Minibinder design against a Microgastrinae Ig-like domain-containing protein

This site on an Ig-like domain-containing protein from Microgastrinae poses a mixed chemical problem. Aromatic and aliphatic side chains lie among serines, glycines and polar backbone groups, so a binder has to cover greasy surface without burying polar atoms unpaired. Every structure and binding outcome here is computed, not measured.

Target sequence: MITAPVITDFVGSMLVSQDSTVVLPCLAQGEPKPKIIWQSFNGTITHKMNPRYEILSNGDLLISSLKWEDMGGYICIARSKLGEDRQSTFIYPVQNSRLT

Starting minibinder: RIDFVIYPPSKEELKEVYAVLDLMFQIYELVKKNPKVSLSSKKVKKLSKKLLKYLSKDELNSFFGFLKFIKDNPLAAKSFVSFREHIKELVEQ

Folding the sequences together gives this model.
Amino acid sequence: MITAPVITDFVGSMLVSQDSTVVLPCLAQGEPKPKIIWQSFNGTITHKMNPRYEILSNGDLLISSLKWEDMGGYICIARSKLGEDRQSTFIYPVQNSRLT
Amino acid sequence: RIDFVIYPPSKEELKEVYAVLDLMFQIYELVKKNPKVSLSSKKVKKLSKKLLKYLSKDELNSFFGFLKFIKDNPLAAKSFVSFREHIKELVEQ
Repeated sequence: MITAPVITDFVGSMLVSQDSTVVLPCLAQGEPKPKIIWQSFNGTITHKMNPRYEILSNGDLLISSLKWEDMGGYICIARSKLGEDRQSTFIYPVQNSRLT
Repeated sequence: RIDFVIYPPSKEELKEVYAVLDLMFQIYELVKKNPKVSLSSKKVKKLSKKLLKYLSKDELNSFFGFLKFIKDNPLAAKSFVSFREHIKELVEQ
């Protein structure tokens, strides 16, 4: 059975401490199995362009050492020859208020 | 579909997050209403000065990059607007 991609699980928004590592989920269904692509305001996300960003084997986006410049929208694109589906996650990086 | 707060923020953290978000939202609304209005307008400059109480200049510039992105991306704009409303509700509890 051939079916168009559908994103079945994602997070709408996150409030996350700066300097932490965050994982943005993106689970998609479809036949053939959809490929996951992530985009930000800087374009398509690749590890080569920014080593703090990594698309995991399951399609999730990992962002390490979170900074304020990571604030914004992240578009997950589930794509196959039959079409695509898209969802957005907004991230707000909170400054750490802890002092030693 | 699913919105998270990754950790339970303090009341003070929520109030500061909302103060920043509300100023960011006010700039977003100005830019949305006036497609040709630049980030150099008088109203945007006034709000940006208020944001500089919380953000560095580099951090403010990152926000301006985000504004350019969501002007052409309704899905990302929706997630930003929804997040602001969620934080507002948490502050008002």

The binder has a short N-terminal strand and four helices, and the starting design is the first running best. Target residues are always labelled as such; all other residues, and all swaps, belong to the binder.

The first mutant swaps V to A at position 20, M to I at position 24 and F to Y at position 80. The modeled complex suggests that this greatly loosens binding. In helix 1, A20 only grazes target Y92, where valine packed, and I24 gives up methionine's contacts with target W68 and M71. Y80, in helix 4, still meets target F90. Shorter reach or the added hydroxyl could be responsible.

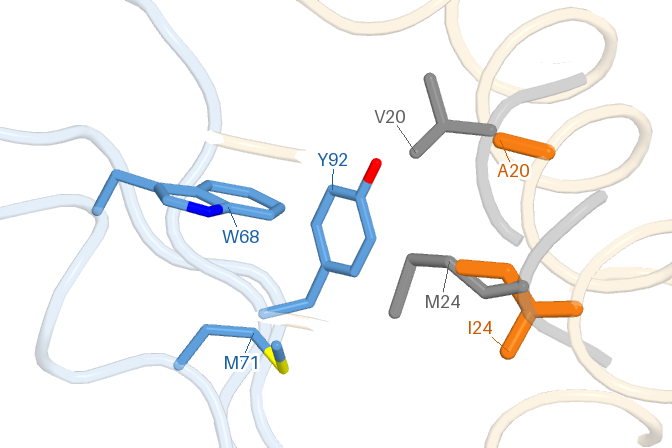
V to A at position 20 and M to I at position 24 near target W68, M71 and Y92, with old side chains gray, new ones orange and target residues blue. These views use one predicted model apiece and draw its polar contacts as dashes; the discussion ignores those that don't recur across predictions.

Swapping V to A at position 17 and F to Y at positions 63 and 83 is predicted to be a large step backward from the running best. A17 keeps target Y92 but loses target L15. Y63 stays on target M71, and Y83, in helix 4, stays among target S13, L15, F90 and Y92. The rings keep their partners, so the cost may lie in burying hydroxyls or in the smaller residue at position 17.

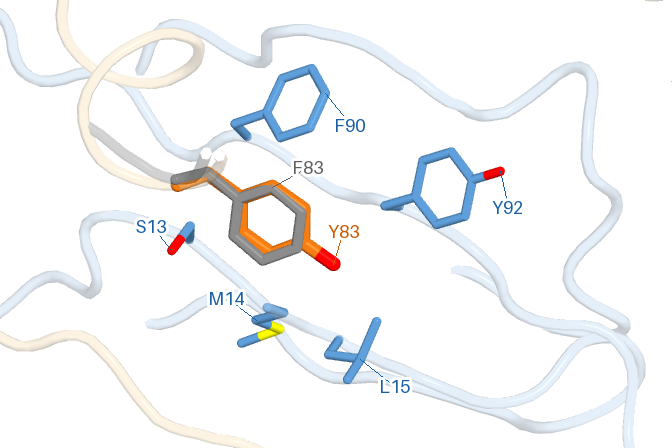
F to Y at position 83, with target S13, L15, F90 and Y92.

The form with M to L at position 24 and Y to W at position 54 is expected to perform on a par with the running best, and is not kept. L24 holds target W68 but lets go of target M71, while position 54, in helix 2, only brushes target Q95 with either ring. V20 also comes off target Y92, suggesting that neither lost contact is essential.

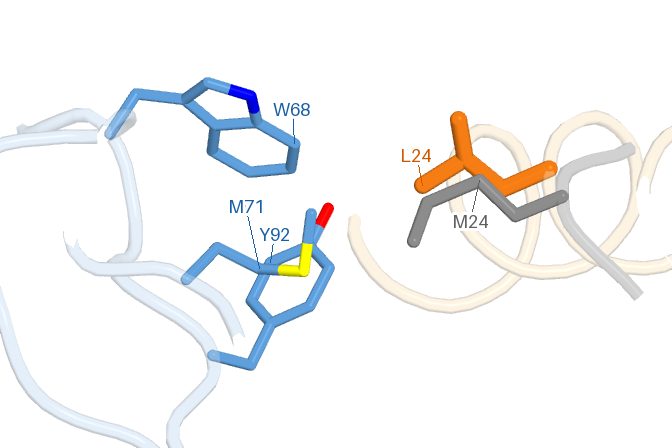
M to L at position 24, with target W68, M71 and Y92.

The model suggests that swapping E to D at position 13 and F to I at positions 66 and 80 sharply weakens binding. F66, in helix 3, lies across target M71, G72 and F90, whereas I66 touches target F41 and M71. I80 retains target F90, and D13 picks up target L99. A flat ring plausibly covers a glycine better than a branched chain can, though that swap is not isolated.

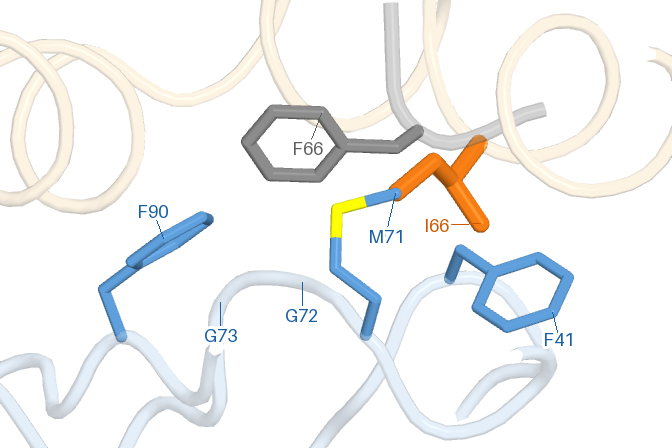
F to I at position 66, with target F41, M71, G72 and F90.

In predicted binding, the combination of V to A at position 5, E to D at position 13 and F to W at position 80 is neither a gain nor a loss. V5 hardly reached target L15, while A5 forms backbone hydrogen bonds with target S13 and L15. D13 skims target S97, and W80 rests on target F90, where a larger aromatic apparently fits. The running best is unchanged.

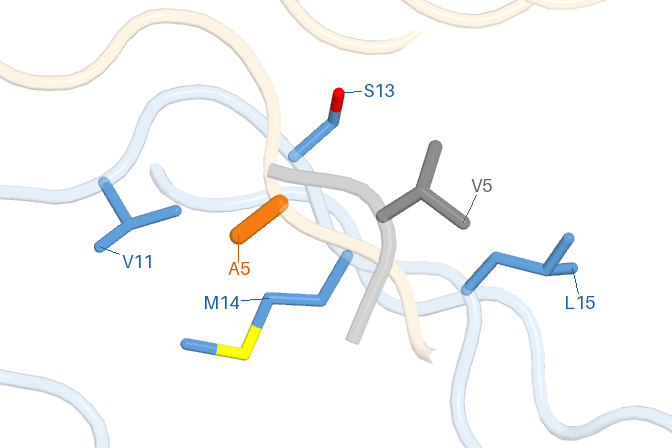
V to A at position 5, with target S13, M14 and L15.

With R to M at position 1, F to L at position 63 and F to Y at position 83, the mutant is computed to perform far worse than the running best. M1 loses arginine's packing against target F10, while L63 keeps target M71. Y83 trades target Y92 for target M14, and M24 leaves target W68. Tyrosine at position 83 is again a suspect, though not the only one.

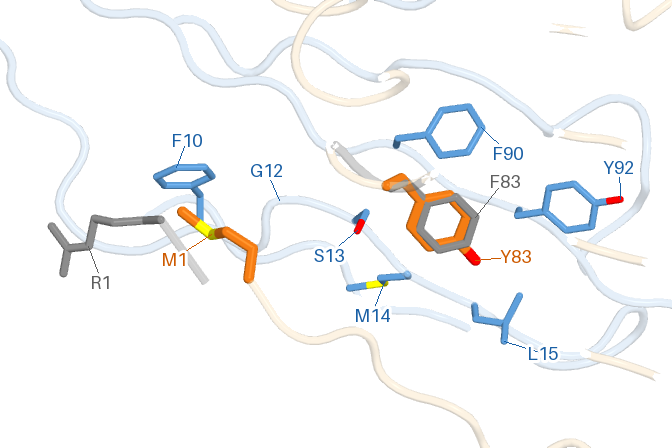
R to M at position 1 and F to Y at position 83, with target F10, L15, F90 and Y92.

Swapping V to G at position 20 and S to H at position 79 loosens modeled binding considerably. H79, in helix 4, preserves a hydrogen bond to target S88 and adds packing there. G20 has no side chain to offer target Y92, and its neighbors shift, V17 leaving target L15 and M24 leaving target M71. Glycine favors flexibility, so it may unsettle helix 1.

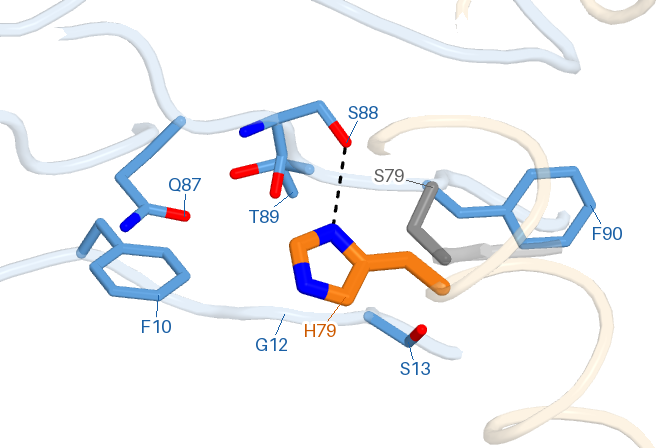
S to H at position 79, with target F10, Q87 and S88.

Together, D to E at position 3, E to K at position 59 and F to W at position 69 bring no predicted gain or loss, and are not carried forward. E3 turns glancing contacts into packing on target V11 and backbone pairing with target S13 and L15. K59 keeps both its packing and its backbone hydrogen bond to target W68, neither of which should need a particular charge. W69 covers target S40, F41, G73 and I75 just as phenylalanine does.

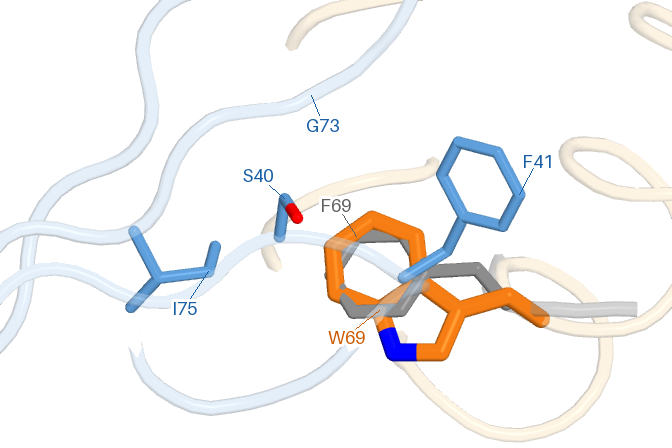
F to W at position 69, with target S40, F41, G73 and I75.

The form with F to K at position 69 and F to Y at position 80 is predicted to perform far worse than the running best. K69, in helix 3, keeps target F41 and hydrogen bonds to target N42, but abandons target S40, G73 and I75. L75 also slips off target R86 and Q87, while Y80 remains on target F90. A slender, charged chain probably cannot replace a broad ring here, although Y80 may share the blame.

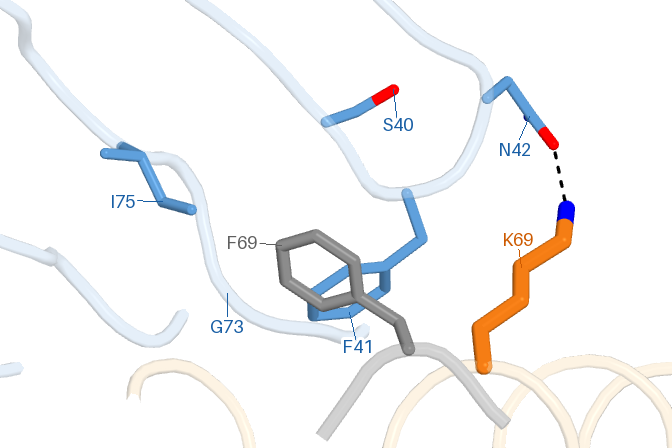
F to K at position 69, with target F41, N42, G73 and I75.

The modeled complex suggests that I to Y at position 6 with Y to P at position 7 leaves binding about the same, so the running best stands. Contacts from these positions to target L15 and V16 disappear, while R1 and D3 gain backbone hydrogen bonds to target S13 and L15 respectively. Those bonds may offset the lost packing.

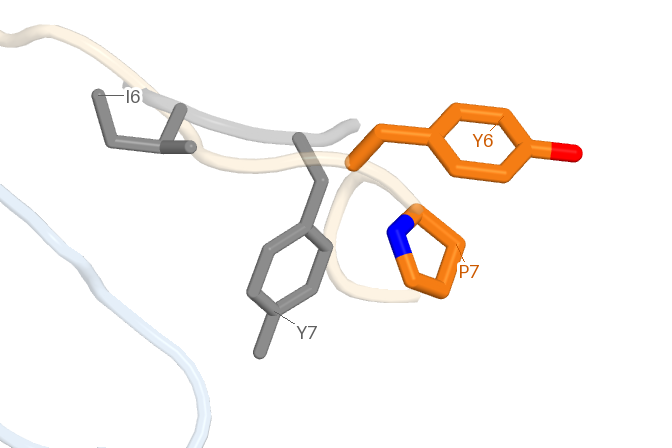
I to Y at position 6 and Y to P at position 7, with the old binder laid onto the new pose.

In computed binding, V to Y at position 5 with L to H at position 75 is a step backward. Y5 gains firmer contact with target L15. In helix 4, however, leucine lay against target R86, Q87 and S88, and histidine only skims that area. These polar residues also present carbon surface, which leucine likely fits better.

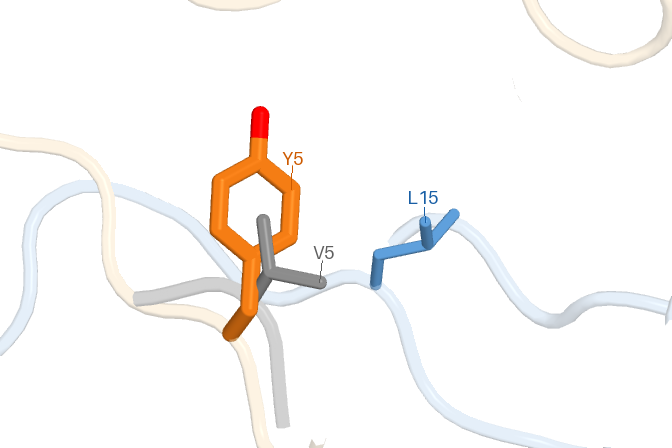
V to Y at position 5, with target L15.

A mutant with R to S at position 1, F to L at position 4 and L to Q at position 75 is expected to perform worse than the running best. S1 leaves target F10 to pair with the backbone of target S13, and L4 pairs with target L15 and packs against target M14. Q75 makes only faint contact with target R86 and S88. The resemblance to H75 suggests that position 75 prefers a nonpolar side chain.

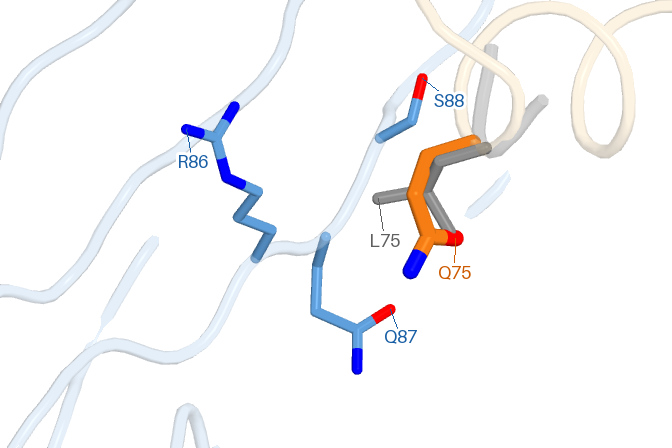
L to Q at position 75, with target R86, Q87 and S88.

The model suggests that swapping R to S at position 1, V to I at position 5 and S to T at position 62 tightens binding. S1 exchanges packing on target F10 for a backbone hydrogen bond with target G12, and I5 reaches target M14. In helix 3, T62 settles against target W68 and E69, which serine scarcely touched. The extra carbon at positions 5 and 62 may fill small gaps, but no single swap can be credited. All three enter the running best.

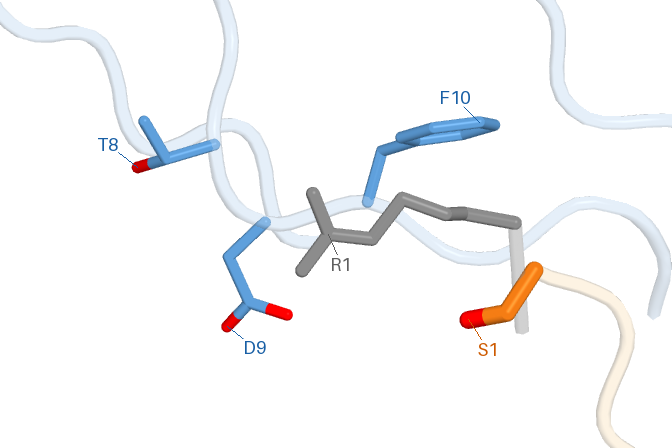
R to S at position 1, with target T8, D9 and F10.

Swapping L to N at position 55 and F to H at position 80 is a predicted step backward from this new running best. L55 sits in a loop against target W68; asparagine nearly loses that contact, and M24 comes off the same ring. H80 still meets target F90. Both swaps put polar groups beside target aromatics, which probably weakens hydrophobic packing.

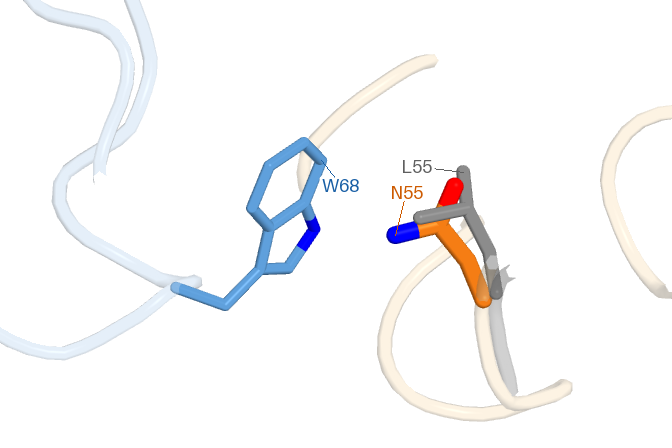
L to N at position 55, with target W68.

The form with F to L at position 4 and S to R at position 79 is predicted to perform better than the running best. F4 leaned on target L15, whereas L4 pairs with the backbone of target S13 and L15 and packs against target M14. D3 and I6 add hydrogen bonds along the same strand. Serine at position 79 bonded only to target S88; arginine keeps the bond to that backbone, adds one to target Q87 and stretches across target F10 and G12. Better strand pairing and longer reach may both contribute, and both swaps are carried forward.

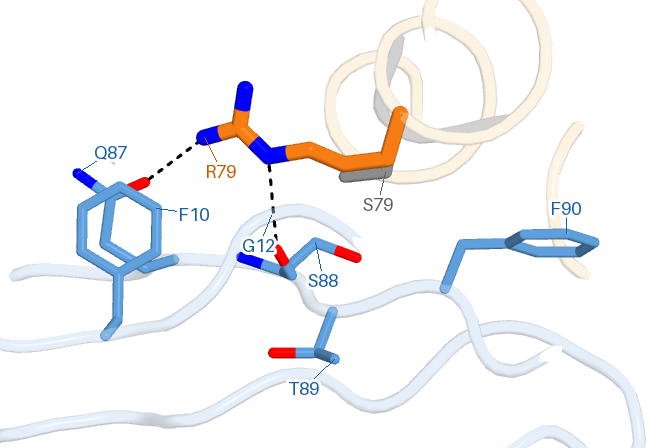
S to R at position 79, with target F10, G12, Q87 and S88.

In the modeled complex, swapping L to V at position 4, L to S at position 21 and F to L at position 83 loosens binding. V4 keeps its pairing with target S13 and touches target V11, but loses target M14 and L15. S21, in helix 1, barely reaches target Y92, where leucine packed. L83 keeps the ring's partners with a smaller surface. Reduced pairing and thinner hydrophobic cover are both plausible causes.

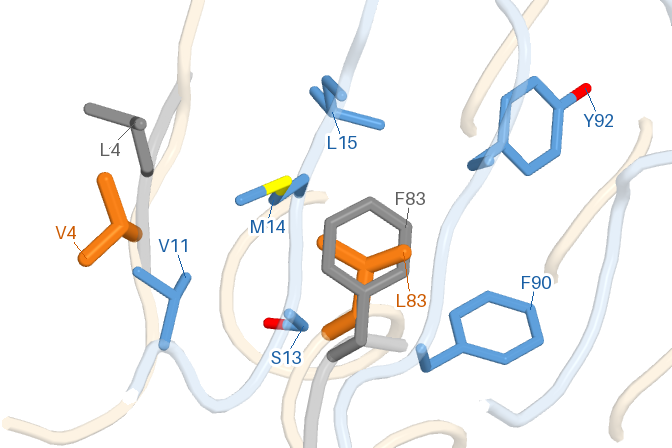
L to V at position 4 and F to L at position 83, with target V11, S13, L15, F90 and Y92.

For predicted binding, the combination of I to W at position 6, L to Y at position 21 and F to Y at position 83 is a large step backward. W6 preserves isoleucine's contacts with target L15 and V16. Y21 leaves target Y92 and only grazes target F90. Y83 has the same partners as phenylalanine, so contacts alone show no fault there, but its recurrence in large predicted losses hints at a poorly accommodated hydroxyl.

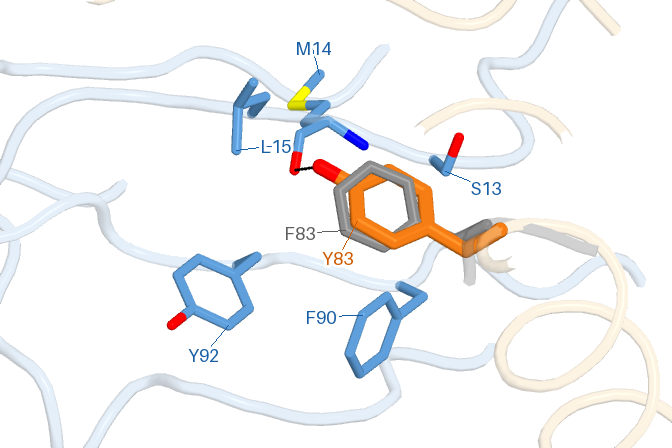
F to Y at position 83, with target S13, L15, F90 and Y92.

The best design overall carries R to S at position 1, F to L at position 4, V to I at position 5, S to T at position 62 and S to R at position 79. It is predicted to bind far better than the starting design, and its interface is modeled with confidence.

Final sequence: SIDLIIYPPSKEELKEVYAVLDLMFQIYELVKKNPKVSLSSKKVKKLSKKLLKYLSKDELNTFFGFLKFIKDNPLAAKRFVSFREHIKELVEQ

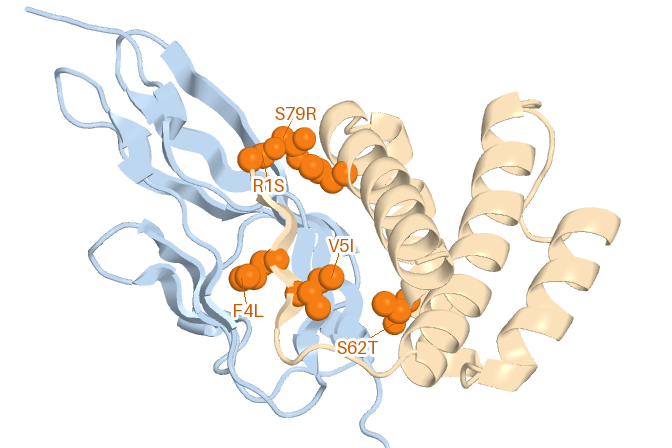
The whole final complex, with the target pale blue, the binder pale orange and side chains that differ from the start as orange spheres.

The predictions favor a binder whose positions 2 to 6 pair with the backbone of target G12, S13 and L15, with aliphatic side chains at positions 4 to 6 lying over target M14, L15 and V16. This strand accepts varied sequences. In the helices, they favor phenylalanine at positions 66 and 83 around target F90, and phenylalanine or tryptophan at positions 69 and 80. Nonpolar residues at positions 17, 20 and 21 cover target Y92, while those at 24, 55 and 63 cover target W68 and M71, with threonine at position 62 alongside. Leucine at position 75 and arginine at position 79 suit the stretch around target Q87 and S88.

The predictions disfavor mutants with tyrosine at position 80 or 83, isoleucine at 66, lysine at 69, polar residues at 55 or 75, or shortened side chains on the contact face of helix 1. Every mutant combines swaps, so these preferences are inferences, firmest where a pattern recurs. Overall, the models favor keeping the hydrophobic center intact while adding hydrogen bonds and packing around its rim.